# Fitting a two-helix minibinder to a cyanobacterial transcriptional regulator

The site on this helix-turn-helix transcriptional regulator from Cyanophyceae posed a mixed chemical problem. Its helices presented leucine, valine and other nonpolar side chains, which a partner could shield from water. Among them lay charged residues and stretches of loop backbone, whose polar groups are costly to bury unless they find new hydrogen bonds.

Target sequence: MVGITRRPLNDKEKRLSRLCQNLRGEHSQVWLAGKVGVHPSTVSFWESGMSSPKQENLEKLARFMGCDLEVLEKHLEFGTDLPKLSALELPIEQLLEVVRSRSTSERVLVAQAALEGIEV

The binder had 66 residues, arranged as an N-terminal tail and two helices joined by a loop.

Starting binder sequence: MSIRDMNIAELMSLIRLLERFLAIIESSDDATDPEARERRREVKRQLKRYIRVARRALRERIARAA

Folding the sequences together gives this model.
């Protein structure tokens, strides 16, 4: 049966599906396809794991997101953080693991320091 | 680092970080003294505020990229 899989999505497929859903938010797949410059069926296939994105379409997605194609590919393949925060900081999961090992007061102080570094 | 200057990818990473921080703090035991408890409440409030601002900025970036 074409396009129907009995297996769960692998990690790369899951990350692509989650990325698309996060980018469009409450908007439709058709809306996102228009923004990225791909056919609506392409976004549907990405979110369902029915097709792997071709390089041309990944280039369009990376351009829409404002990141380099290589960085997008590494995020999808390996789950690395998207580019500018991850290139400058420890991977978020490692930071969160360290924070989780600390007392409540230490967790709060670390969060406070992080917020002070962000201008709203 | 300013939310105003972040691109879509940076905003998504920031939101993920802030949401994970908030979850960790919400799952933590209460602090032992009143001043620490008040600081915890204030930081939680600020995390929620920053997440709202970042999500609004993300939606604005996505809409403008049309």
């Amino acid at each position: 049966m074409v396009g129907i899989t009995r297996r769960p999505l692998n990690d790369k497929e899951k990350r692509l599906s989650r990325l698309c859903q996060n980018l469009r938010g409450e908007h439709s797949q058709v809306w996102l396809a228009g923004k990225v410059g791909v056919h609506p069926s392409t976004v549907s296939f990405w979110e369902s794991g029915m097709s792997s994105p071709k390089q041309e379409n990944l280039e369009k997605l990376a351009r829409f997101m404002g990141c380099d194609l290589e960085v997008l590919e590494k995020h999808l393949e390996f789950g690395t953080d998207l580019p500018k925060l991850s290139a400058l900081e420890l991977p978020i999961e490692q930071l969160l693991e360290v924070v989780r090992s600390r007392s409540t007061s230490e967790r709060v102080l670390v969060a406070q320091a992080a917020l002070e570094g962000i201008e709203v | 680092m300013s939310i105003r200057d972040m691109n879509i990818a940076e905003l998504m990473s920031l939101i993920r970080l802030l949401e994970r921080f908030l979850a960790i703090i919400e799952s933590s035991d209460d602090a032992t003294d009143p001043e620490a408890r008040e600081r915890r409440r204030e930081v939680k409030r600020q995390l929620k505020r920053y997440i709202r601002v970042a999500r609004r900025a993300l939606r604005e970036r996505i809409a403008r990229a049309a």

All structures and binding outcomes described here came from computation, and none was measured. Each variant added several mutations to the working design, meaning the best binder up to that point, and was compared with it. Because mutations came in groups, explanations involving any single one are inferences.

## The first helix and the tail before it

The combination F21L, S28A and L58F was predicted to improve binding greatly. In the binder's first helix, Phe21 had rested against target Val99, Val110 and Ala111, whereas the smaller Leu21 met target Leu96. In the connecting loop, Ala28 gave up the serine's hydrogen bond to target Arg107 but lay against that residue and Thr104. In the second helix, Phe58 reached target Asn22 and Leu23, where leucine had made no lasting contact.

Binder Ala9 also gained a backbone hydrogen bond to target Met65, so the benefit may have come from better seating of the whole binder. This variant became the working design.

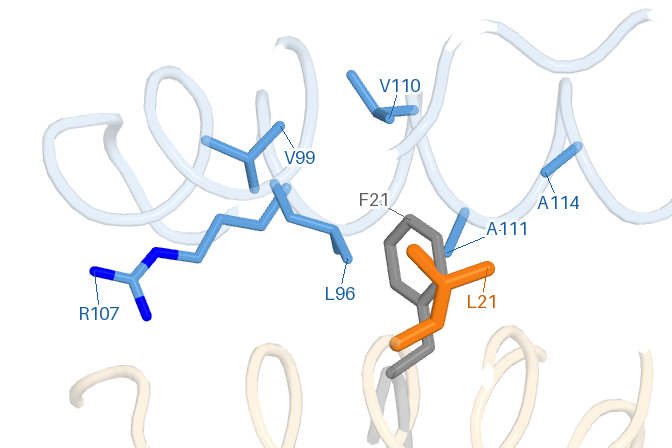
F21L is shown near target Leu96, Val99, Val110 and Ala111, with the old side chain in gray, the new one in orange and target residues in blue. Here and below, any dashes link polar atoms that lie close in one sampled model; the text goes by what most predictions agree on, which may be fewer bonds.

With M1P, S2K and Y50H, the modelled interaction got much weaker. Binder Met1 had touched target Leu88 and Ile118 and paired its backbone with target Gly117 and Glu119. Proline, whose ring constrains the backbone, kept only the bond to Glu119. Binder Lys2 lay against that glutamate as serine had, and His50 retained the tyrosine's contacts while adding a hydrogen bond to the backbone of target Ile118. A loosened tail was a plausible cause, and the variant was dropped.

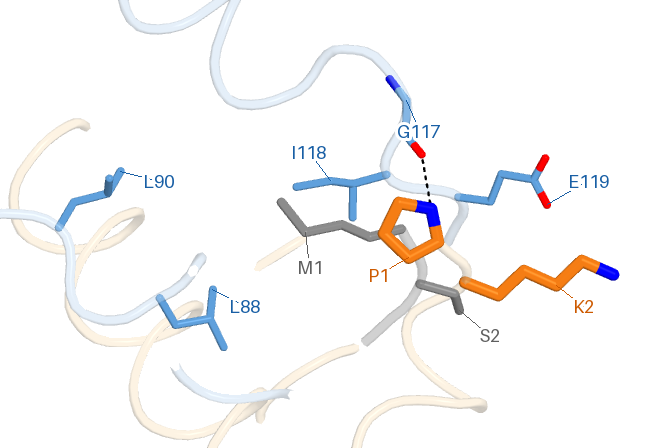
M1P and S2K are shown with target Leu88, Gly117, Ile118 and Glu119.

A variant carrying I8F, F58H, A63P and A65M scored far below the working design. It could not be placed reliably on the target, leaving only the old contacts as clues. Binder Ile8 and Ala65 had both touched target Phe64, Phe58 had covered target Asn22 and Leu23, and the backbones of Ala63 and Ala65 had bonded to target Lys35. Larger side chains may have crowded this corner, or proline may have distorted the end of the second helix.

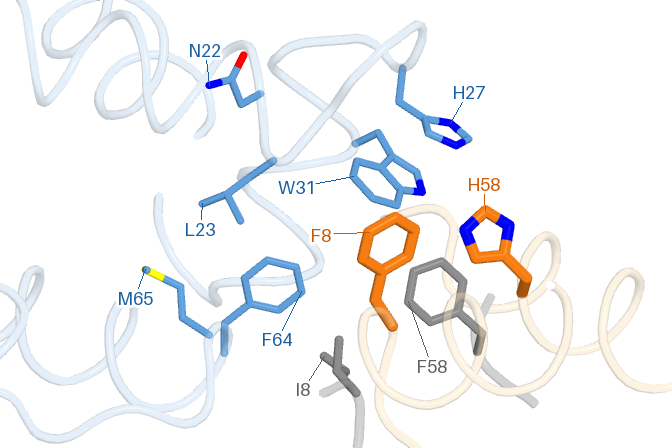
I8F and F58H appear beside target Asn22, Leu23, Phe64 and Met65.

Together, A9G, L21M and A28L were expected to reduce affinity sharply. No dependable binding arrangement emerged. Binder Ala9 had nestled against target Met65, Cys67 and Pro83, and glycine would remove its methyl group while making the helix more flexible. Methionine might have fitted target Leu96 less well than binder Leu21 did, and Leu28 might have been too bulky beside target Thr104 and Arg107. The working design stayed as it was.

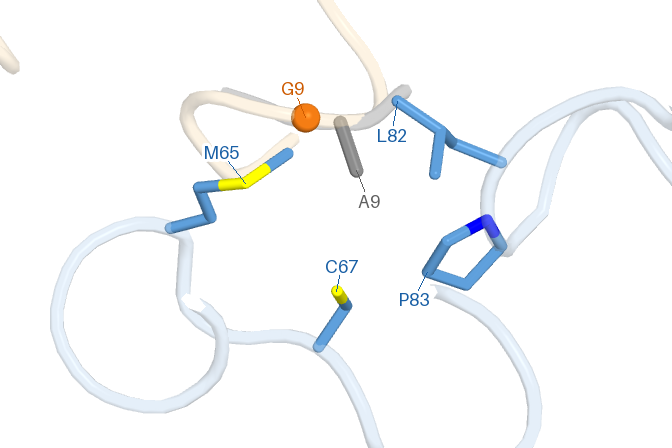
A9G is shown among target Met65, Cys67, Leu82 and Pro83.

## Around the target's C-terminal segment

The set S2K, L14A, I25V and Y50H was predicted to boost binding. In the binder's second helix, His50 kept the tyrosine's packing against target Leu115, Ile118 and Val120 and added a hydrogen bond to the Ile118 backbone. Histidine offers both a flat face and polar nitrogens, which suits a spot where nonpolar side chains adjoin exposed backbone. Binder Lys2 stayed against target Glu119, while Val25 largely withdrew from target Arg107, Val108 and Ala111. Binder position 14 switched from target Ile118 to Leu85, and binder Leu18 took up contact with Ile118.

All four mutations were carried forward. Since S2K and Y50H had also accompanied M1P, the proline became the likelier cause of that earlier loss, although compensation by L14A and I25V could not be excluded.

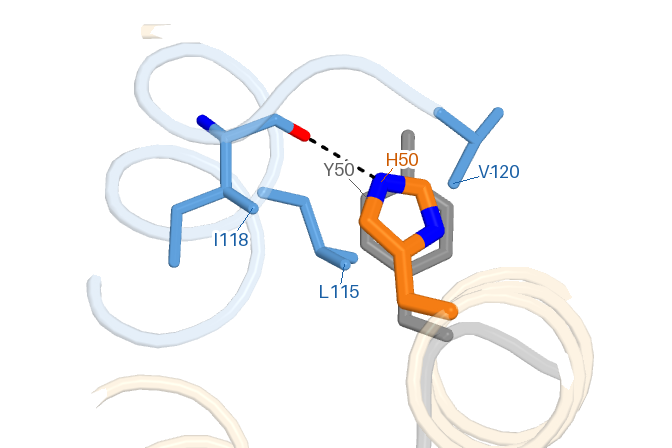
Y50H is shown against target Leu115, Ile118 and Val120.

Introducing L18W, S27Y, L47M and H50M was predicted to impair binding severely. The variant had no trustworthy placement and was set aside. Binder Leu18, Leu47 and His50 had jointly covered the patch around target Leu115 and Ile118, while binder Ser27 had hydrogen-bonded to target Arg107. The large aromatic replacements may not have fitted, and methionine could not reproduce histidine's polar ring.

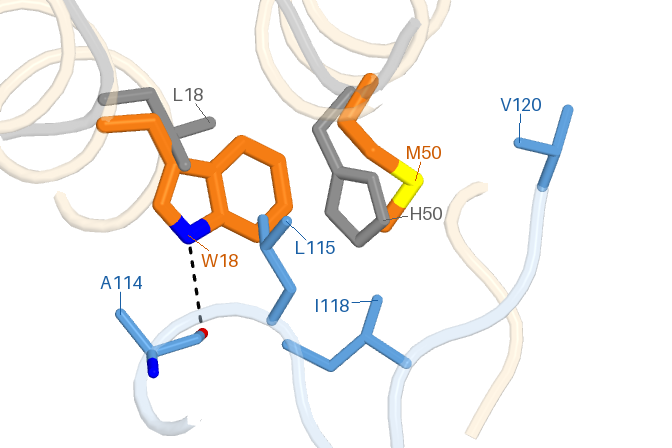
H50M and L18W appear with target Ala114, Leu115, Ile118 and Val120.

The variant with I8W, E10A and H50V scored far below the working design. Binder Val50 still touched target Leu115 and Val120 but lost both packing and hydrogen bonding with Ile118. Binder Trp8 did not retain the isoleucine's hold on target Phe64 and Met65, and Ala10 gave up only a glancing approach to target Pro83 and Leu85. The binder shifted, and its Asn7 parted from target Gly66. A new salt bridge from binder Arg16 to target Glu89 apparently did not compensate.

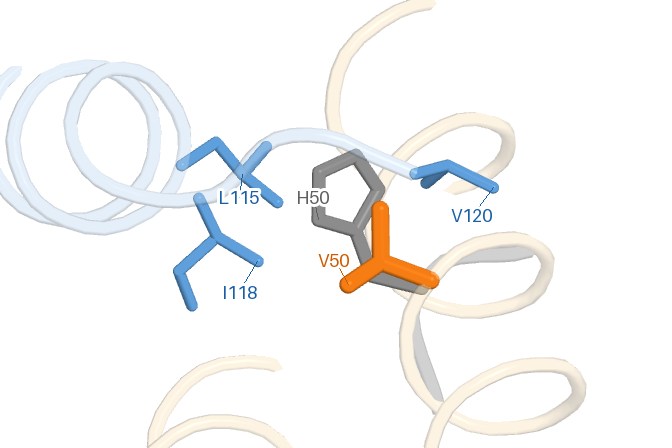
H50V is shown with target Leu115, Ile118 and Val120, with the old binder laid onto the new pose.

The modelled interaction also became much weaker with I3V, R16M, L18D and R64K. Binder Ile3 had lain against target Ile118 and Val120 and paired with the Glu119 backbone, but valine only grazed Glu119. Binder Asp18 lost the leucine's contact with target Ile118, consistent with the cost of putting a charge beside a nonpolar surface. Binder Met16 forfeited salt bridges to target Asp81 and Glu93, and Lys64 lost a marginal contact with target Lys35. None of these mutations was kept.

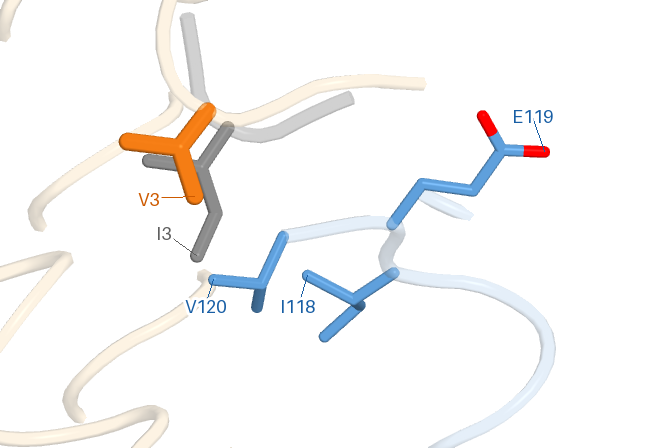
I3V is shown beside target Ile118, Glu119 and Val120.

Combining E10K, A14F, R39P and L47M was expected to reduce affinity, though less drastically. Binder Met47 reached target Ala111 as well as Leu115, and Phe14 traded target Leu85 for Ile118. Binder Lys10 found no stable partner, while Pro39, a poor helix former, scarcely reached target Val108, on which arginine had rested. The binder moved and again lost the bond from its Asn7 to target Gly66. The added local packing seemed to come at the expense of the overall fit, and the working design was retained.

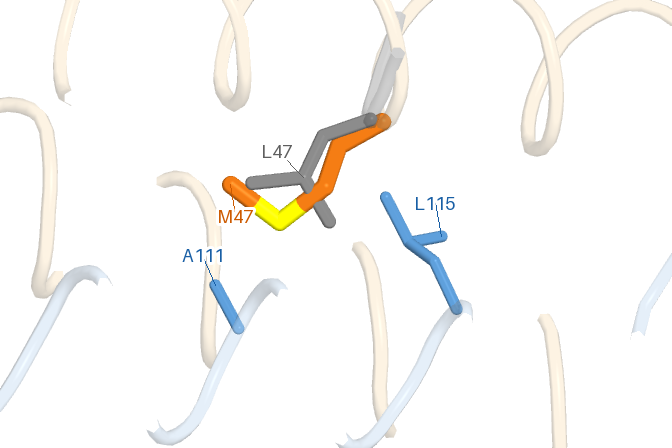
L47M appears next to target Ala111 and Leu115.

## The binder's C-terminal end and the middle of its first helix

The mutations L21I, R49S, R59V and I62W were predicted to diminish binding greatly. The resulting complex was too uncertain to read contacts from. Previously, binder Ile62 had fitted against target Leu23, Trp31 and Phe64, where tryptophan may have been too large. Binder Arg59 had hydrogen-bonded to the backbone of target Asn22, Leu23 and Arg24, which a valine side chain cannot do. The contacts of binder Leu21 with target Leu96 and Ala111, and of binder Arg49 with target Val120, were also at stake.

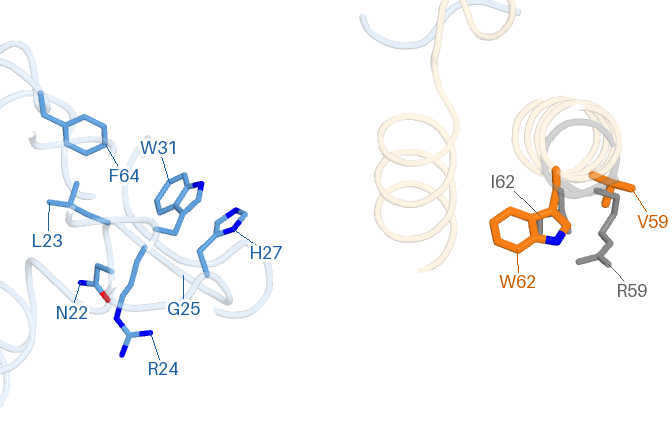
I62W and R59V are shown with target Asn22, Leu23, Arg24, Trp31 and Phe64.

With E10Q, R16Y, I24A and I62V, the modelled interaction got stronger. Binder Tyr16 exchanged the arginine's salt bridges for packing against target Ile92 and Leu96. Exposed salt bridges compete with water, so covering these nonpolar residues may have been worth more, even though binder Arg20 also lost its bridge to target Glu93.

Binder Ala24 shed the isoleucine's packing but kept its backbone bond to target Arg107, while binder Leu21 and Val25 picked up target Val99 and Arg107, respectively. Binder Val62 had the same partners as isoleucine, and Gln10 remained peripheral. This became the working design.

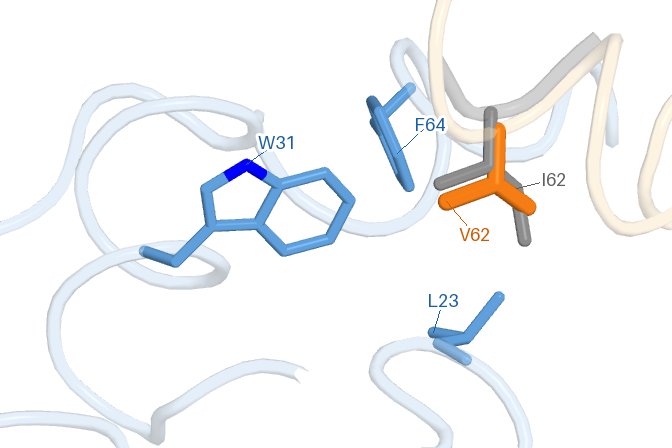
I62V is shown against target Leu23, Trp31 and Phe64.

## The second helix and its neighbours across the binding face

A variant bearing A9W, Q46M, F58D and A63D scored far below the new working design. Binder Trp9 reached target Leu23, Met65 and Leu88 but lacked the alanine's backbone bond to Met65. The binder shifted and its Asn7 left target Gly66, suggesting that the large ring had pried this region apart. Binder Asp58 lost target Asn22 and Leu23, and Asp63 lost the backbone bond to target Lys35 despite its complementary charge. Binder Met46 touched target Leu115 as glutamine had.

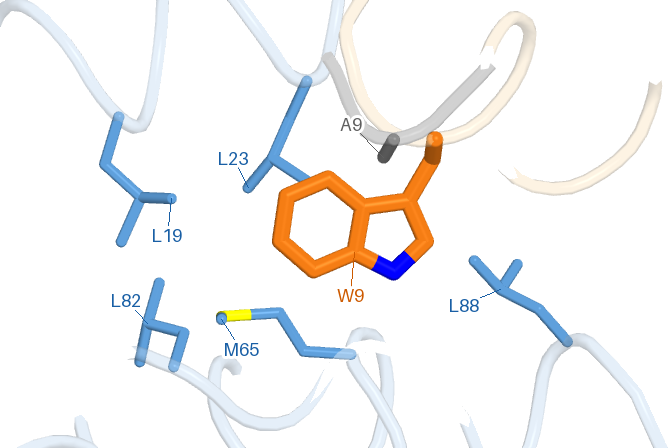
A9W appears with target Leu23, Met65 and Leu88, with the old binder laid onto the new pose.

Predicted binding was essentially unchanged by R20G, V43T, F58L and E60R. Binder Gly20 removed a positive charge near target Arg100 but gave up most of the contact with target Leu96. Binder Thr43 stayed on target Val108 and turned packing against Gln112 into a hydrogen bond. Binder Leu58 merely brushed target Asn22, and position 60 had no steady partner before or after. Gains and losses may have cancelled, or these positions may have mattered little. The mutations were not adopted.

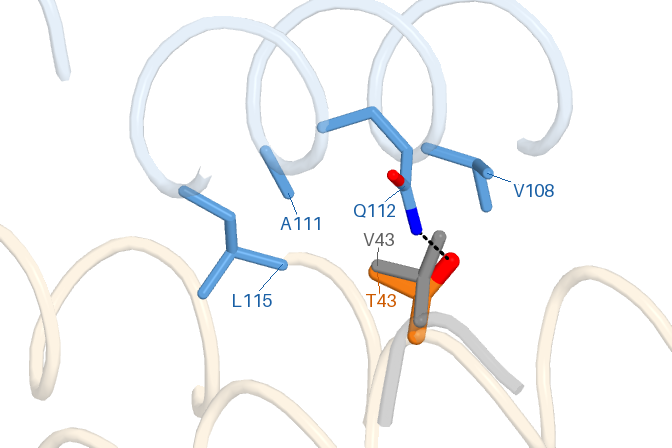
V43T is shown near target Val108, Ala111, Gln112 and Leu115.

The group Y16E, L18I, V25F and H50Q was predicted to impair binding heavily. Binder Glu16 kept only a trace of the tyrosine's packing, at target Ile92. Binder Ile18 lost target Ile118, while Gln50 held only target Val120 and made no bond to the Ile118 backbone. Binder Phe25 spread across target Arg107, Val108 and Ala111, but that apparently could not offset the uncovering of nonpolar surface elsewhere.

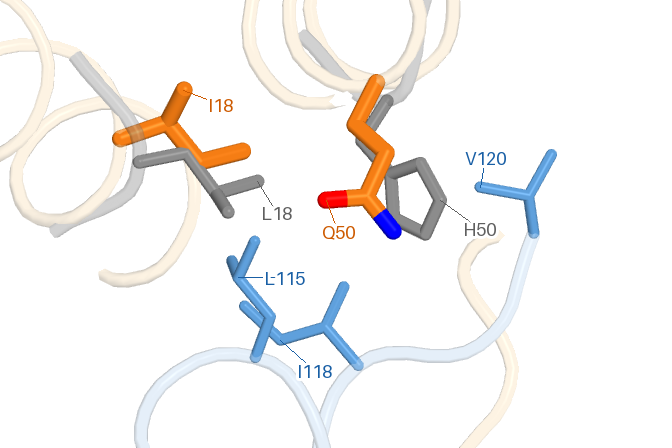
H50Q and L18I appear beside target Leu115, Ile118 and Val120.

Affinity was expected to fall steeply with M12E, R49Y, F58M and A63N. Binder Met12 had lain against target Leu19 and Leu82, an unfavourable setting for a carboxylate, and glutamate made no lasting contact. Binder Met58 lost target Asn22 and Leu23, and Asn63 lost target Lys35. Although binder Tyr49 settled onto target Val120, the binder as a whole shifted, separating its Asn7 and Ile8 from target Gly66 and Met65. The variant was discarded.

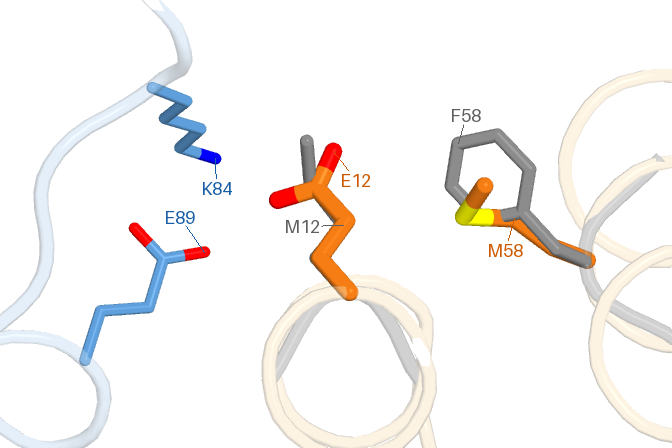
M12E and F58M are shown with target Lys84 and Glu89, with the old binder laid onto the new pose.

The variant containing I8L, A28K, L47R and R49F scored far below the working design. Its position on the target could not be established, so no new contacts explained the result. Binder Arg47 put a charge where leucine had covered target Leu115, and Lys28 risked crowding and repulsion beside target Arg107. Binder Leu8 altered the shape that had fitted target Phe64 and Met65, whereas Phe49 replaced an arginine that only skimmed target Val120.

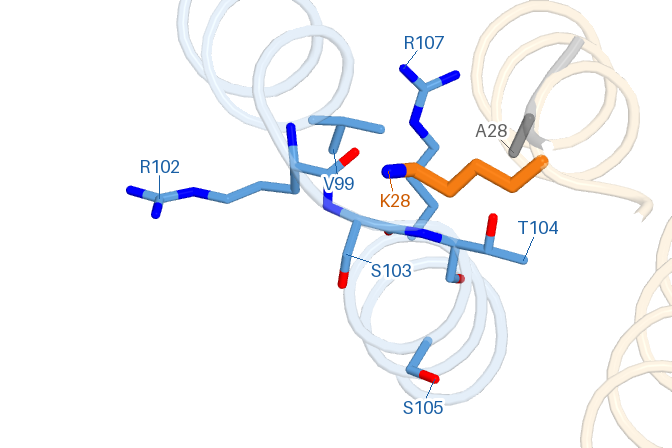
A28K is shown near target Thr104 and Arg107, with the variant laid onto the earlier design's pose.

## The interface as a whole

The best design overall was the one formed by adding E10Q, R16Y, I24A and I62V to the previously retained F21L, S28A, L58F, S2K, L14A, I25V and Y50H. It scored far above the starting binder, and its interface was predicted with confidence.

Final binder sequence: MKIRDMNIAQLMSAIYLLERLLAAVESADDATDPEARERRREVKRQLKRHIRVARRAFRERVARAA

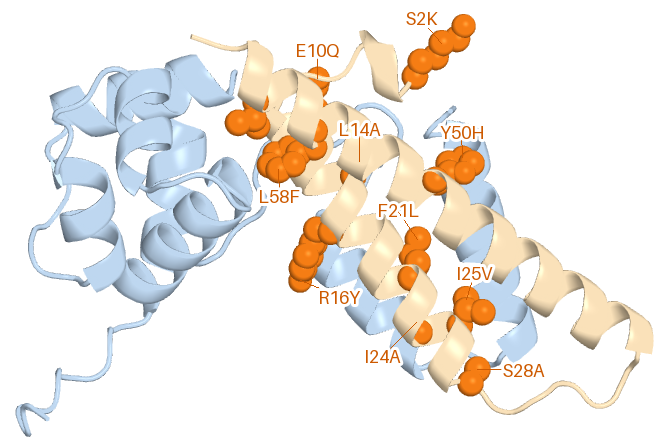
The whole final complex is shown with the target in pale blue, the binder in pale orange and the side chains that differ from the start as orange spheres.

The predictions favored a binder that combined backbone hydrogen bonds with closely fitted nonpolar side chains. Binder Met1 and Ile3 paired with the target backbone around Glu119, while binder Asn7 and Ala9 bonded to target Gly66 and Met65. Near the latter anchor, the preferred binder residues were a branched Ile8, a small Ala9 and a nonpolar Met12.

Around target Leu115, Ile118 and Val120, the predictions favored leucines at binder positions 18 and 47 and a ring at 50, where histidine could also bond to backbone. Binder Tyr16 and Leu21 suited the nonpolar stretch of target Ile92, Leu96 and Val99. Small residues at binder positions 24, 25 and 28 suited target Arg107, and valine or isoleucine at 62 suited target Trp31 and Phe64. Binder Phe58 added contact, although a variant with leucine there fared about as well.

The mutations to avoid, judged only from the groups in which they appeared, were charges at binder positions 12, 18 and 47, large aromatics at 8, 9, 18 and 62, and prolines in the tail or second helix. Extra contacts did not improve predicted binding in any variant that lost the backbone bond to target Gly66.